# A nanobody against an actinomycete ester cyclase

Target, an ester cyclase from Actinomycetes: MAELSDEGSKLVRTYYEQFLTAPGDLRIADEILAPDVVFDNPISPDGIHGLPAYKEFALRWYGGFPDRVFTIDELLEQEDKVAASFTITGTHRGVFMGAAPTGERITVRGMNIFRIEEGRIKEVHAFFDPRQLLGPLGLGA

Starting nanobody, numbered sequentially along the chain: QVQLQESGGGLVQAGGSLRLSCAASGSIISDYQVGWYRQAPGKQREFVAISYAEYTLYAGSVKGRFTISRDNAKNTVYLQMNSLEPEDTAVYYCNVVIDSKQYWGQGTQVTVSA

This is the structural model for those sequences.
């Protein structure tokens, strides 16, 4: 059995609770993400690469869903990886992916696998059904 | 710690301009996320503008009309509000985030008459 560490778990809790959940703190990205971080997710076909792009990704959520909550449902850590299942809730009150605000509520369930390197999140791999996000906004997956 | 004091609110006719100021004391705010929020009567507080380093974000309803800026020598944040509309009537709050803790000013009233 690998020795359990809570360093990765602390980074991942900070990621959801302080960086992404409203009101959010964009400075957290500079503290917890690697400068060359990669984010692979179902709604960004080329991925998100590096700190500048990651902060712009976060700003889209900040603007689109000002009341957003990213809840960790389960969190498992082994070696340099953290798996977290999550639930995102929010109200579409700003432009998001080209959609003007609809006032619709979203509930998105999914999972992220994080790879930790040198005390920072280096990779994020997201798995969720994009219809849960795009459908309520009137967008196609 | 940090204390925030807004000023510059008032009564203005539609189409007019105002500049809000938020003076910070007790901490240097130049390296932290700052923002402006507003609350109209009977409504929830809503985001207006956020600034961190070279990044800015505006609510869609104010984009192109409002500008957030800073004067780090004065430890002050500004909101320039142009082309004001009656729907902009609200109490405007300054915000800074230090070590993931939110700090708020007391607010300044902006009233836009038709």
């Amino acid at each position: 059995m690998a020795e359990l560490s809570d360093e990765g778990s602390k980074l991942v809790r900070t990621y959801y609770e302080q960086f992404l959940t409203a009101p959010g703190d964009l400075r957290i990205a500079d503290e917890i993400l690697a400068p060359d971080v990669v984010f692979d997710n179902p709604i960004s076909p080329d991925g998100i690469h590096g700190l500048p792009a990651y902060k712009e990704f976060a700003l889209r959520w900040y603007g689109g869903f000002p009341d957003r909550v990213f809840t960790i449902d389960e969190l498992l850590e082994q070696e340099d990886k953290v798996a977290a299942s999550f639930t995102i809730t929010g109200t579409h009150r700003g432009v998001f992916m080209g959609a003007a605000p609809t006032g619709e509520r979203i509930t998105v369930r999914g999972m992220n696998i994080f790879r930790i390197e040198e005390g920072r999140i280096k990779e994020v791999h997201a798995f969720f059904d994009p219809r849960q996000l795009l459908g309520p906004l009137g967008l196609g997956a | 710690q940090v204390q925030l004091q807004e000023s510059g609110g008032g009564l203005v006719q539609a189409g007019g301009s105002l500049r809000l100021s938020c003076a910070a004391s007790g901490s240097i705010i130049s390296d932290y996320q700052v923002g402006w929020y507003r609350q109209a009567p009977g409504k929830q507080r809503e985001f207006v503008a956020i600034s961190y380093a070279e990044y800015t974000l505006y609510a869609g309803s104010v984009k192109g009309r409002f500008t957030i800026s800073r004067d780090n020598a004065k430890n002050t944040v500004y909101l320039q509000m142009n082309s004001l509309e009656p729907e902009d009537t609200a109490v405007y709050y300054c915000n800074v985030v230090i070590d993931s803790k939110q700090y708020w000013g007391q607010g300044t009233q902006v009233t836009v008459s038709a």

All structures and mutational effects described here were inferred from computer predictions, and none was measured.

## Asparagine in place of Val97

With asparagine in place of Val97 in CDR3, the binder's predicted engagement with the target was severely impaired. Valine had rested against the target's Asp25, whereas the mutant could not be placed reliably. The two side chains are similar in size, suggesting that this spot needed a nonpolar surface.

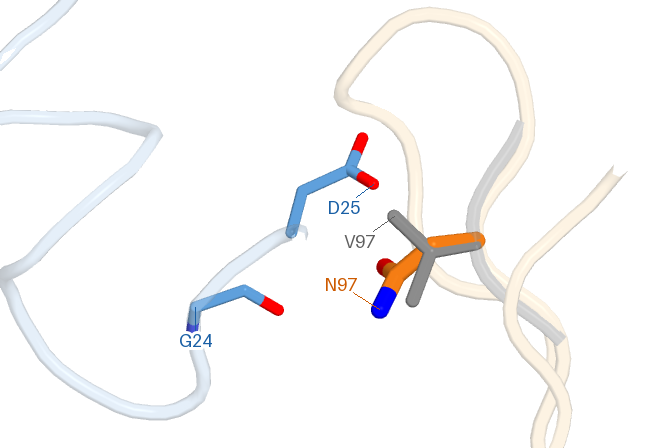
Asparagine in place of Val97, overlaid on the earlier pose, with the old side chain gray, the new one orange and target Gly24 and Asp25 blue. Only one of the repeated predictions is pictured each time, with dashes for its possible hydrogen bonds; the description keeps to bonds found in a majority of the models.

## Methionine in place of Thr56

For predicted binding, methionine in place of Thr56 in CDR2 was beneficial. Neither residue touched the target consistently, so the contacts did not explain the gain. The mutant became the running best.

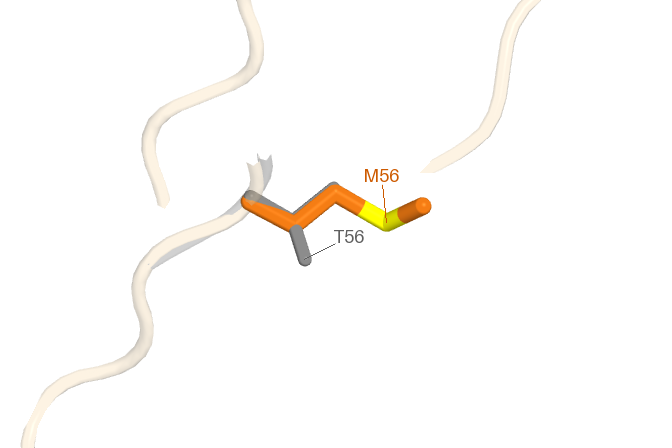
Methionine in place of Thr56, with no target residue near enough to be drawn.

## Phenylalanine in place of Tyr52, isoleucine in place of Asp99

When phenylalanine replaced Tyr52 in CDR2 and isoleucine replaced Asp99 in CDR3, modelled recognition deteriorated sharply, and no dependable complex emerged. Tyr52 had lain against the target's Leu26 and Arg27 and hydrogen-bonded to its Asp30, while Asp99 had only grazed Arg27. Losing the tyrosine hydroxyl or the negative charge near arginine could each have mattered.

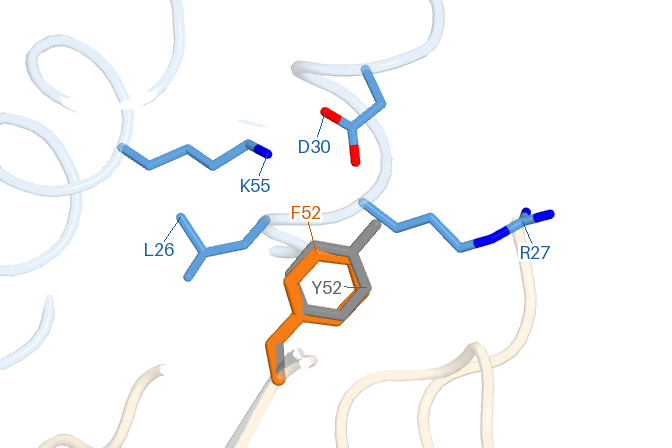
Phenylalanine in place of Tyr52, overlaid on the earlier pose, beside target Leu26, Arg27, Asp30 and Lys55.

## Lysine in place of Ala53

Once the binder took on lysine in place of Ala53 in CDR2, its predicted engagement was enhanced. Alanine had made no lasting contact, but the long, positively charged lysine reached the target's Asp30. The resulting salt bridge probably accounted for the gain, and this mutant became the running best.

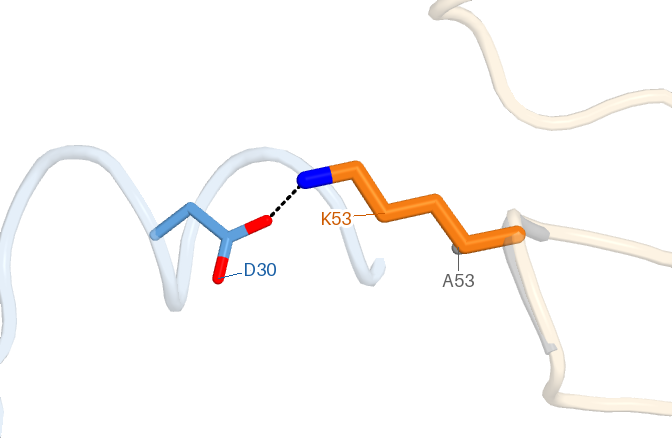
Lysine in place of Ala53, beside target Asp30.

## Aspartate in place of Tyr32

Aspartate in place of Tyr32 in CDR1 was strongly detrimental to computed binding. A salt bridge replaced the ring's packing against the target's Arg27, and binder Ile50 met target Tyr62. However, the binder lost the backbone hydrogen bond from Asp31 to Arg27, along with the contacts of its Tyr55 with Leu26 and its Leu57 with Gly63. The charge pair apparently could not substitute for a broad aromatic face.

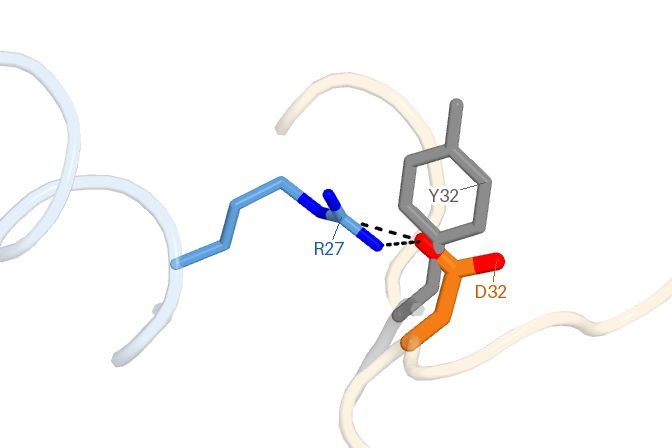
Aspartate in place of Tyr32, beside target Arg27.

## Alanine in place of Ser100

With alanine in place of Ser100 in CDR3, predicted recognition continued essentially unaltered. Alanine gave up serine's hydrogen bond to the target's Gln18 but still nestled against that residue, so the bond seemed to contribute little. The running best kept serine.

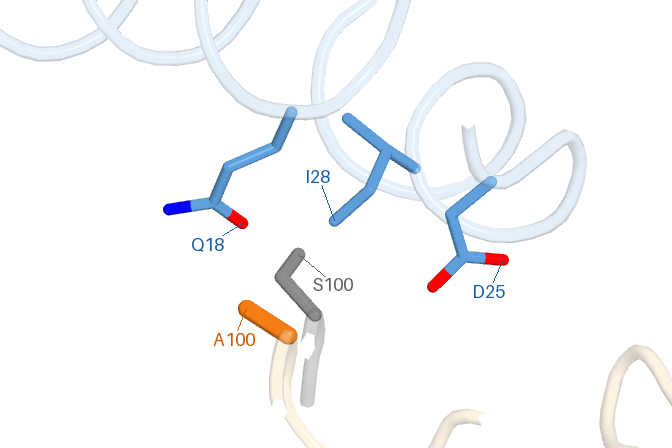
Alanine in place of Ser100, beside target Gln18, Asp25 and Ile28.

## Glutamate in place of Tyr32

Given glutamate in place of Tyr32, the binder was predicted to engage the target far less well. Like aspartate, glutamate formed a salt bridge with the target's Arg27, yet binder Tyr55 parted from Leu26, and binder Leu57 from Tyr62 and Gly63. A longer acid was no remedy, suggesting that the ring helped seat the wider interface.

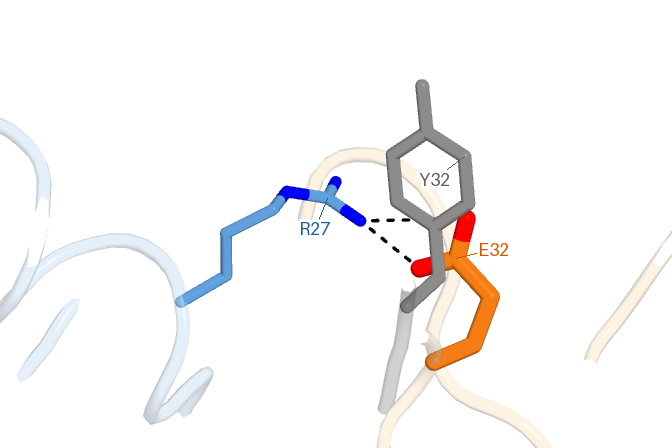
Glutamate in place of Tyr32, beside target Arg27.

## Tyrosine in place of Leu57, arginine in place of Ser100

For modelled binding, tyrosine in place of Leu57 in CDR2, together with arginine in place of Ser100, was highly detrimental. On the target, tyrosine kept Leu59 and Gly63, traded Tyr62 for Arg60 and hydrogen-bonded to the Val95 backbone. Arginine touched Gln18 without serine's hydrogen bond. Binder Ile50 gained target Tyr62, but binder Asp31 lost its bond to Arg27 and binder Tyr55 left Leu26. Either bulkier side chain might have shifted the fit.

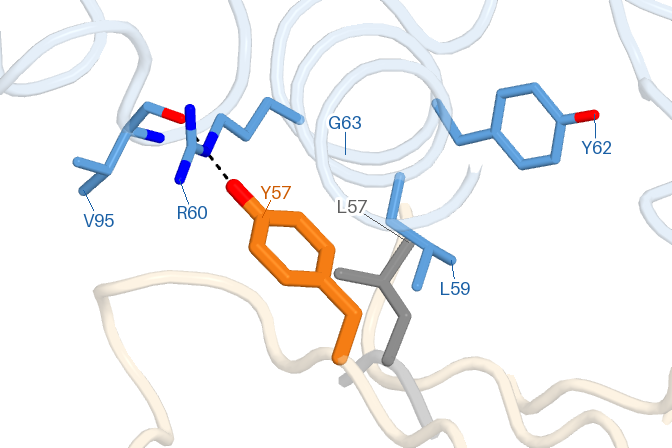
Tyrosine in place of Leu57, beside target Leu59, Arg60, Tyr62, Gly63 and Val95.

## Aspartate in place of Gln102

When aspartate replaced Gln102 in CDR3, predicted recognition deteriorated greatly. Glutamine had leaned on the target's Pro23, which the shorter aspartate merely brushed, and binder Tyr55 lost touch with target Leu26. Reduced reach, or a new negative charge beside a nonpolar ring, may have been responsible.

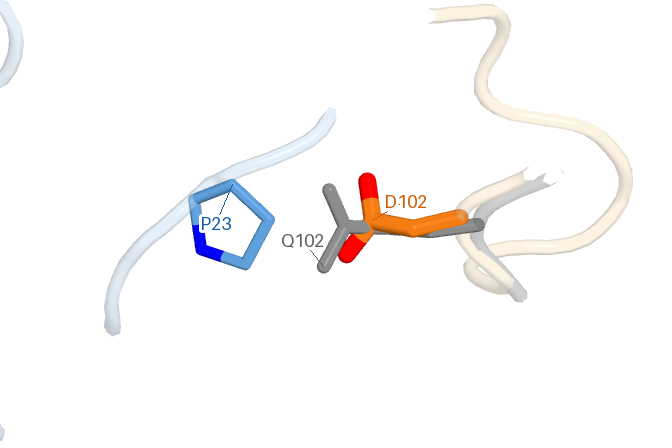
Aspartate in place of Gln102, beside target Pro23.

## Isoleucine in place of Tyr55, arginine in place of Ser100

With isoleucine in place of Tyr55 in CDR2 and arginine in place of Ser100, the binder's computed engagement was badly impaired. Tyrosine had spanned the target's Leu26, Lys55, Glu56 and Leu59, and serine had bonded to its Gln18. The mutant's placement was too uncertain to assign contacts, and neither mutation could be singled out.

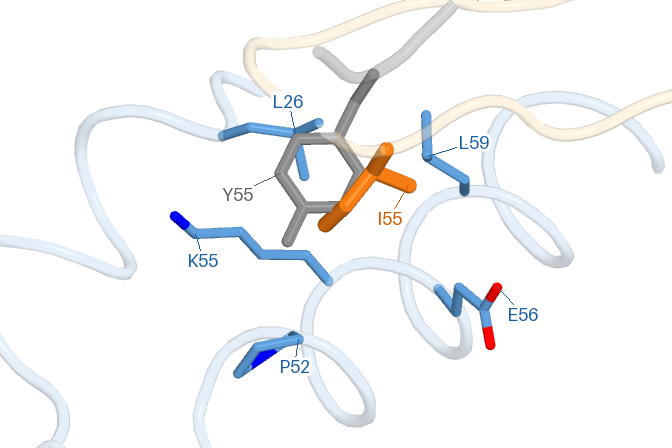
Isoleucine in place of Tyr55, beside target Leu26, Pro52, Lys55, Glu56 and Leu59.

## Leucine in place of both Tyr55 and Val97

For predicted binding, leucine in place of both Tyr55 and Val97 was beneficial. Binder Leu55 covered less of the target than tyrosine had, keeping only Lys55 and Leu59, while binder Leu97 retained Asp25 and extended to Pro23. Nonpolar contact with proline plausibly suited the longer leucine, although the two contributions were not separated. Both leucines joined the running best.

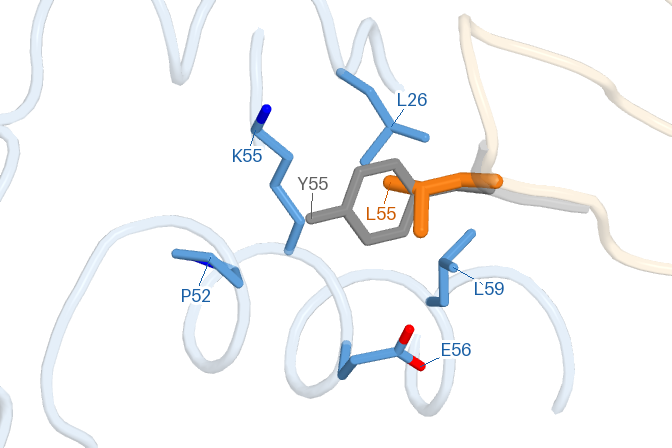
Leucine in place of Tyr55, beside target Leu26, Pro52, Lys55, Glu56 and Leu59.

## Arginine in place of Ser100

When arginine alone replaced Ser100, modelled recognition deteriorated steeply, leaving no trustworthy arrangement of the two chains. In the running best, serine hydrogen-bonded to the target's Gln18 and Asp25, with a further backbone bond to Asp25. Since alanine had been tolerated earlier, arginine's bulk or charge seemed a likelier cause than the missing hydroxyl.

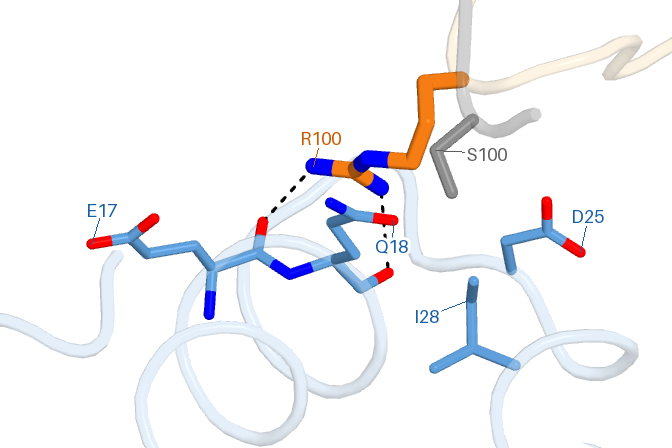
Arginine in place of Ser100, beside target Glu17, Gln18, Asp25 and Ile28.

## Aspartate in place of Tyr32, alongside Leu55 and Leu97

When the running best took on aspartate in place of Tyr32, its predicted engagement was severely impaired. The ring's contact with the target's Arg27 was removed, and this time the binder found no well-defined position. The two leucines evidently had not made the tyrosine dispensable.

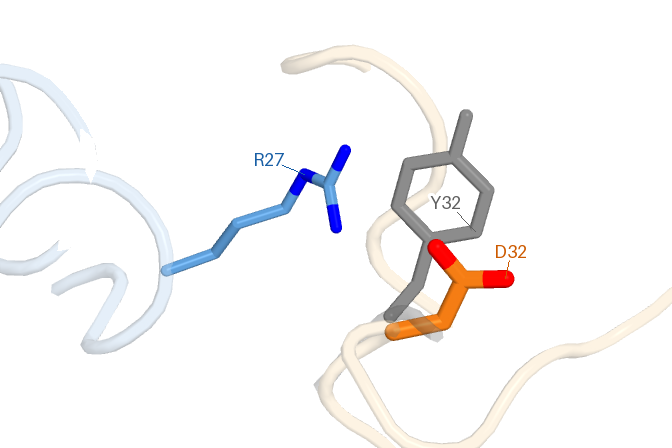
Aspartate in place of Tyr32, overlaid on the earlier pose, beside target Arg27.

## Aspartate in place of Tyr32, tyrosine in place of Leu57

Aspartate in place of Tyr32, combined with tyrosine in place of Leu57, was very detrimental to computed binding. Aspartate held no consistent contact, and tyrosine kept the target's Leu59 while exchanging Tyr62 and Gly63 for Arg60. Binder Ile50 reached Leu59, but the binder's Asp31, Tyr52 and Ser100 lost interactions with Arg27, Asp30 and Gln18, respectively. Aspartate had been harmful alone, so the share owed to Tyr57 remained unclear.

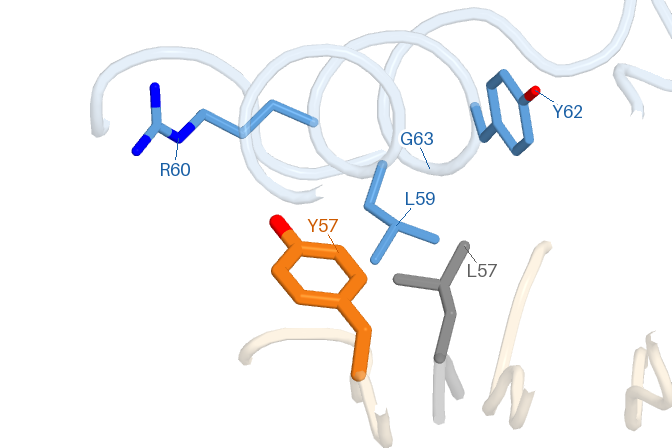
Tyrosine in place of Leu57, beside target Leu59, Arg60, Tyr62 and Gly63.

## Aspartate in place of Tyr52

With aspartate in place of Tyr52, predicted recognition deteriorated drastically, and the complex could not be modelled with confidence. Tyrosine had covered the target's Leu26, Arg27 and Asp30 and hydrogen-bonded to the last. Aspartate presumably sacrificed both roles while bringing a like charge toward Asp30.

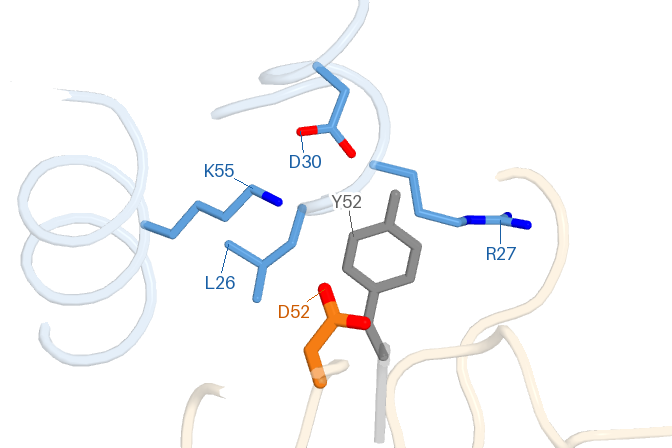
Aspartate in place of Tyr52, beside target Leu26, Arg27, Asp30 and Lys55.

## Tyrosine in place of Leu57, arginine in place of Ser100, alongside Leu55 and Leu97

On receiving tyrosine in place of Leu57 and arginine in place of Ser100, the running best was predicted to engage far more weakly. Tyrosine again met the target's Leu59 and Arg60 but left Tyr62 and Gly63. Arginine touched Gln18 with none of serine's hydrogen bonds. Binder Asp31 lost its bond to Arg27, and binder Tyr52 its packing against Asp30. Arginine alone could have accounted for the decline.

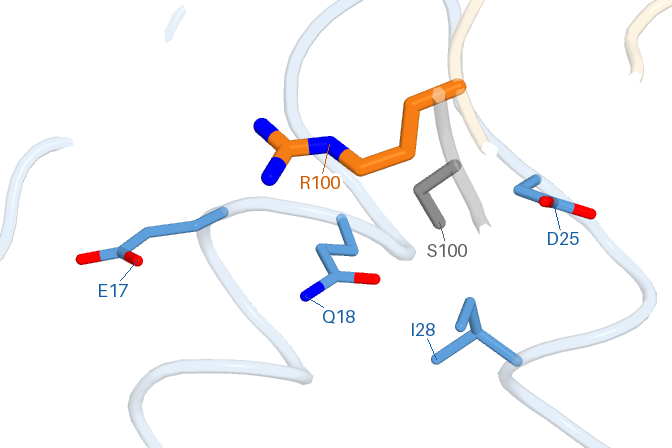
Arginine in place of Ser100, beside target Glu17, Gln18, Asp25 and Ile28.

## Asparagine in place of Leu97, arginine in place of Ser100

For modelled binding, asparagine in place of Leu97 with arginine in place of Ser100 was deeply detrimental. No credible complex remained to show counterparts of leucine's contacts with target Pro23 and Asp25, or of serine's hydrogen bonds. Each new residue had already been unfavorable by itself.

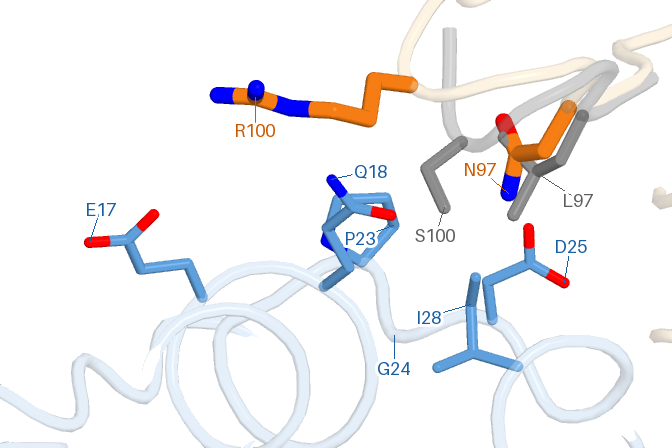
Asparagine in place of Leu97 and arginine in place of Ser100, overlaid on the earlier pose, beside target Glu17, Gln18, Pro23, Gly24, Asp25 and Ile28.

## Aspartate in place of Glu54, arginine in place of Ser100

When aspartate replaced Glu54 in CDR2 and arginine replaced Ser100, predicted recognition deteriorated markedly, and the binder's position became uncertain. Glu54 had made no regular target contact, and aspartate preserved its charge. Arginine, which displaced serine from beside the target's Gln18 and Asp25, was the likelier cause.

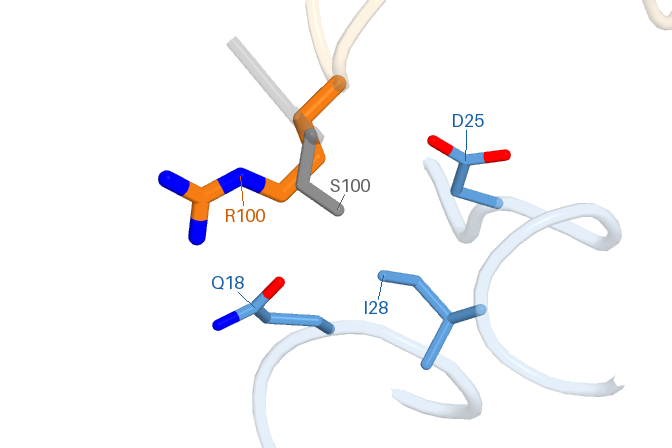
Arginine in place of Ser100, beside target Gln18, Asp25 and Ile28.

## What the predictions favored

The best design overall carried Lys53, Leu55, Met56 and Leu97. Its interface was modelled with confidence, and its predicted binding far surpassed that of the starting nanobody.

Best design: QVQLQESGGGLVQAGGSLRLSCAASGSIISDYQVGWYRQAPGKQREFVAISYKELMLYAGSVKGRFTISRDNAKNTVYLQMNSLEPEDTAVYYCNVLIDSKQYWGQGTQVTVSA

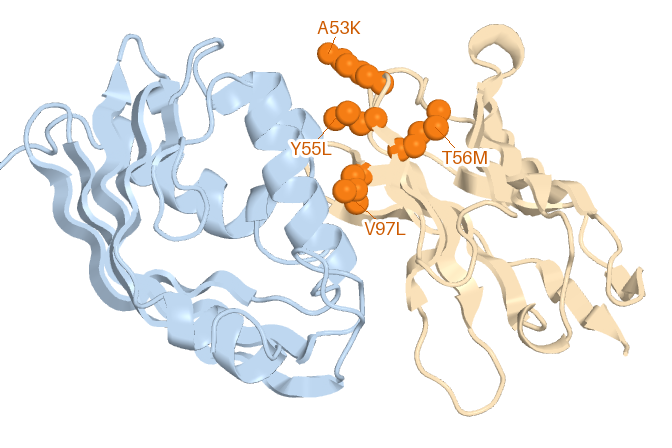
The whole final complex, with the target pale blue, the binder pale orange and side chains that differ from the start as orange spheres.

The predictions favored a binder built around the target's stretch from Pro23 to Asp30. Binder Tyr32 laid an aromatic ring against Arg27, and binder Tyr52 combined a ring against Leu26 and Arg27 with a hydrogen bond to Asp30, which also paired with the positive charge of binder Lys53. The binder's Asp31 bonded to Arg27 through backbone, and its Gln33 to the backbones of Gly24 and Leu26, though neither was varied.

Around this center, the preferred design used leucines at binder positions 55 and 57 against the helix bearing the target's Lys55, Leu59 and Tyr62. Methionine at binder position 56 helped for reasons the contacts did not reveal. In CDR3, the models favored a nonpolar residue at 97 and glutamine at 102 near the target's Pro23, and a small residue at 100 beside its Gln18.

The changes to avoid, according to the predictions, were acids at binder position 32, even when they formed a salt bridge, aspartate at 52 or 102, asparagine at 97 and arginine at 100. Tyrosine at 57 appeared only in unfavorable combinations and was never tested alone.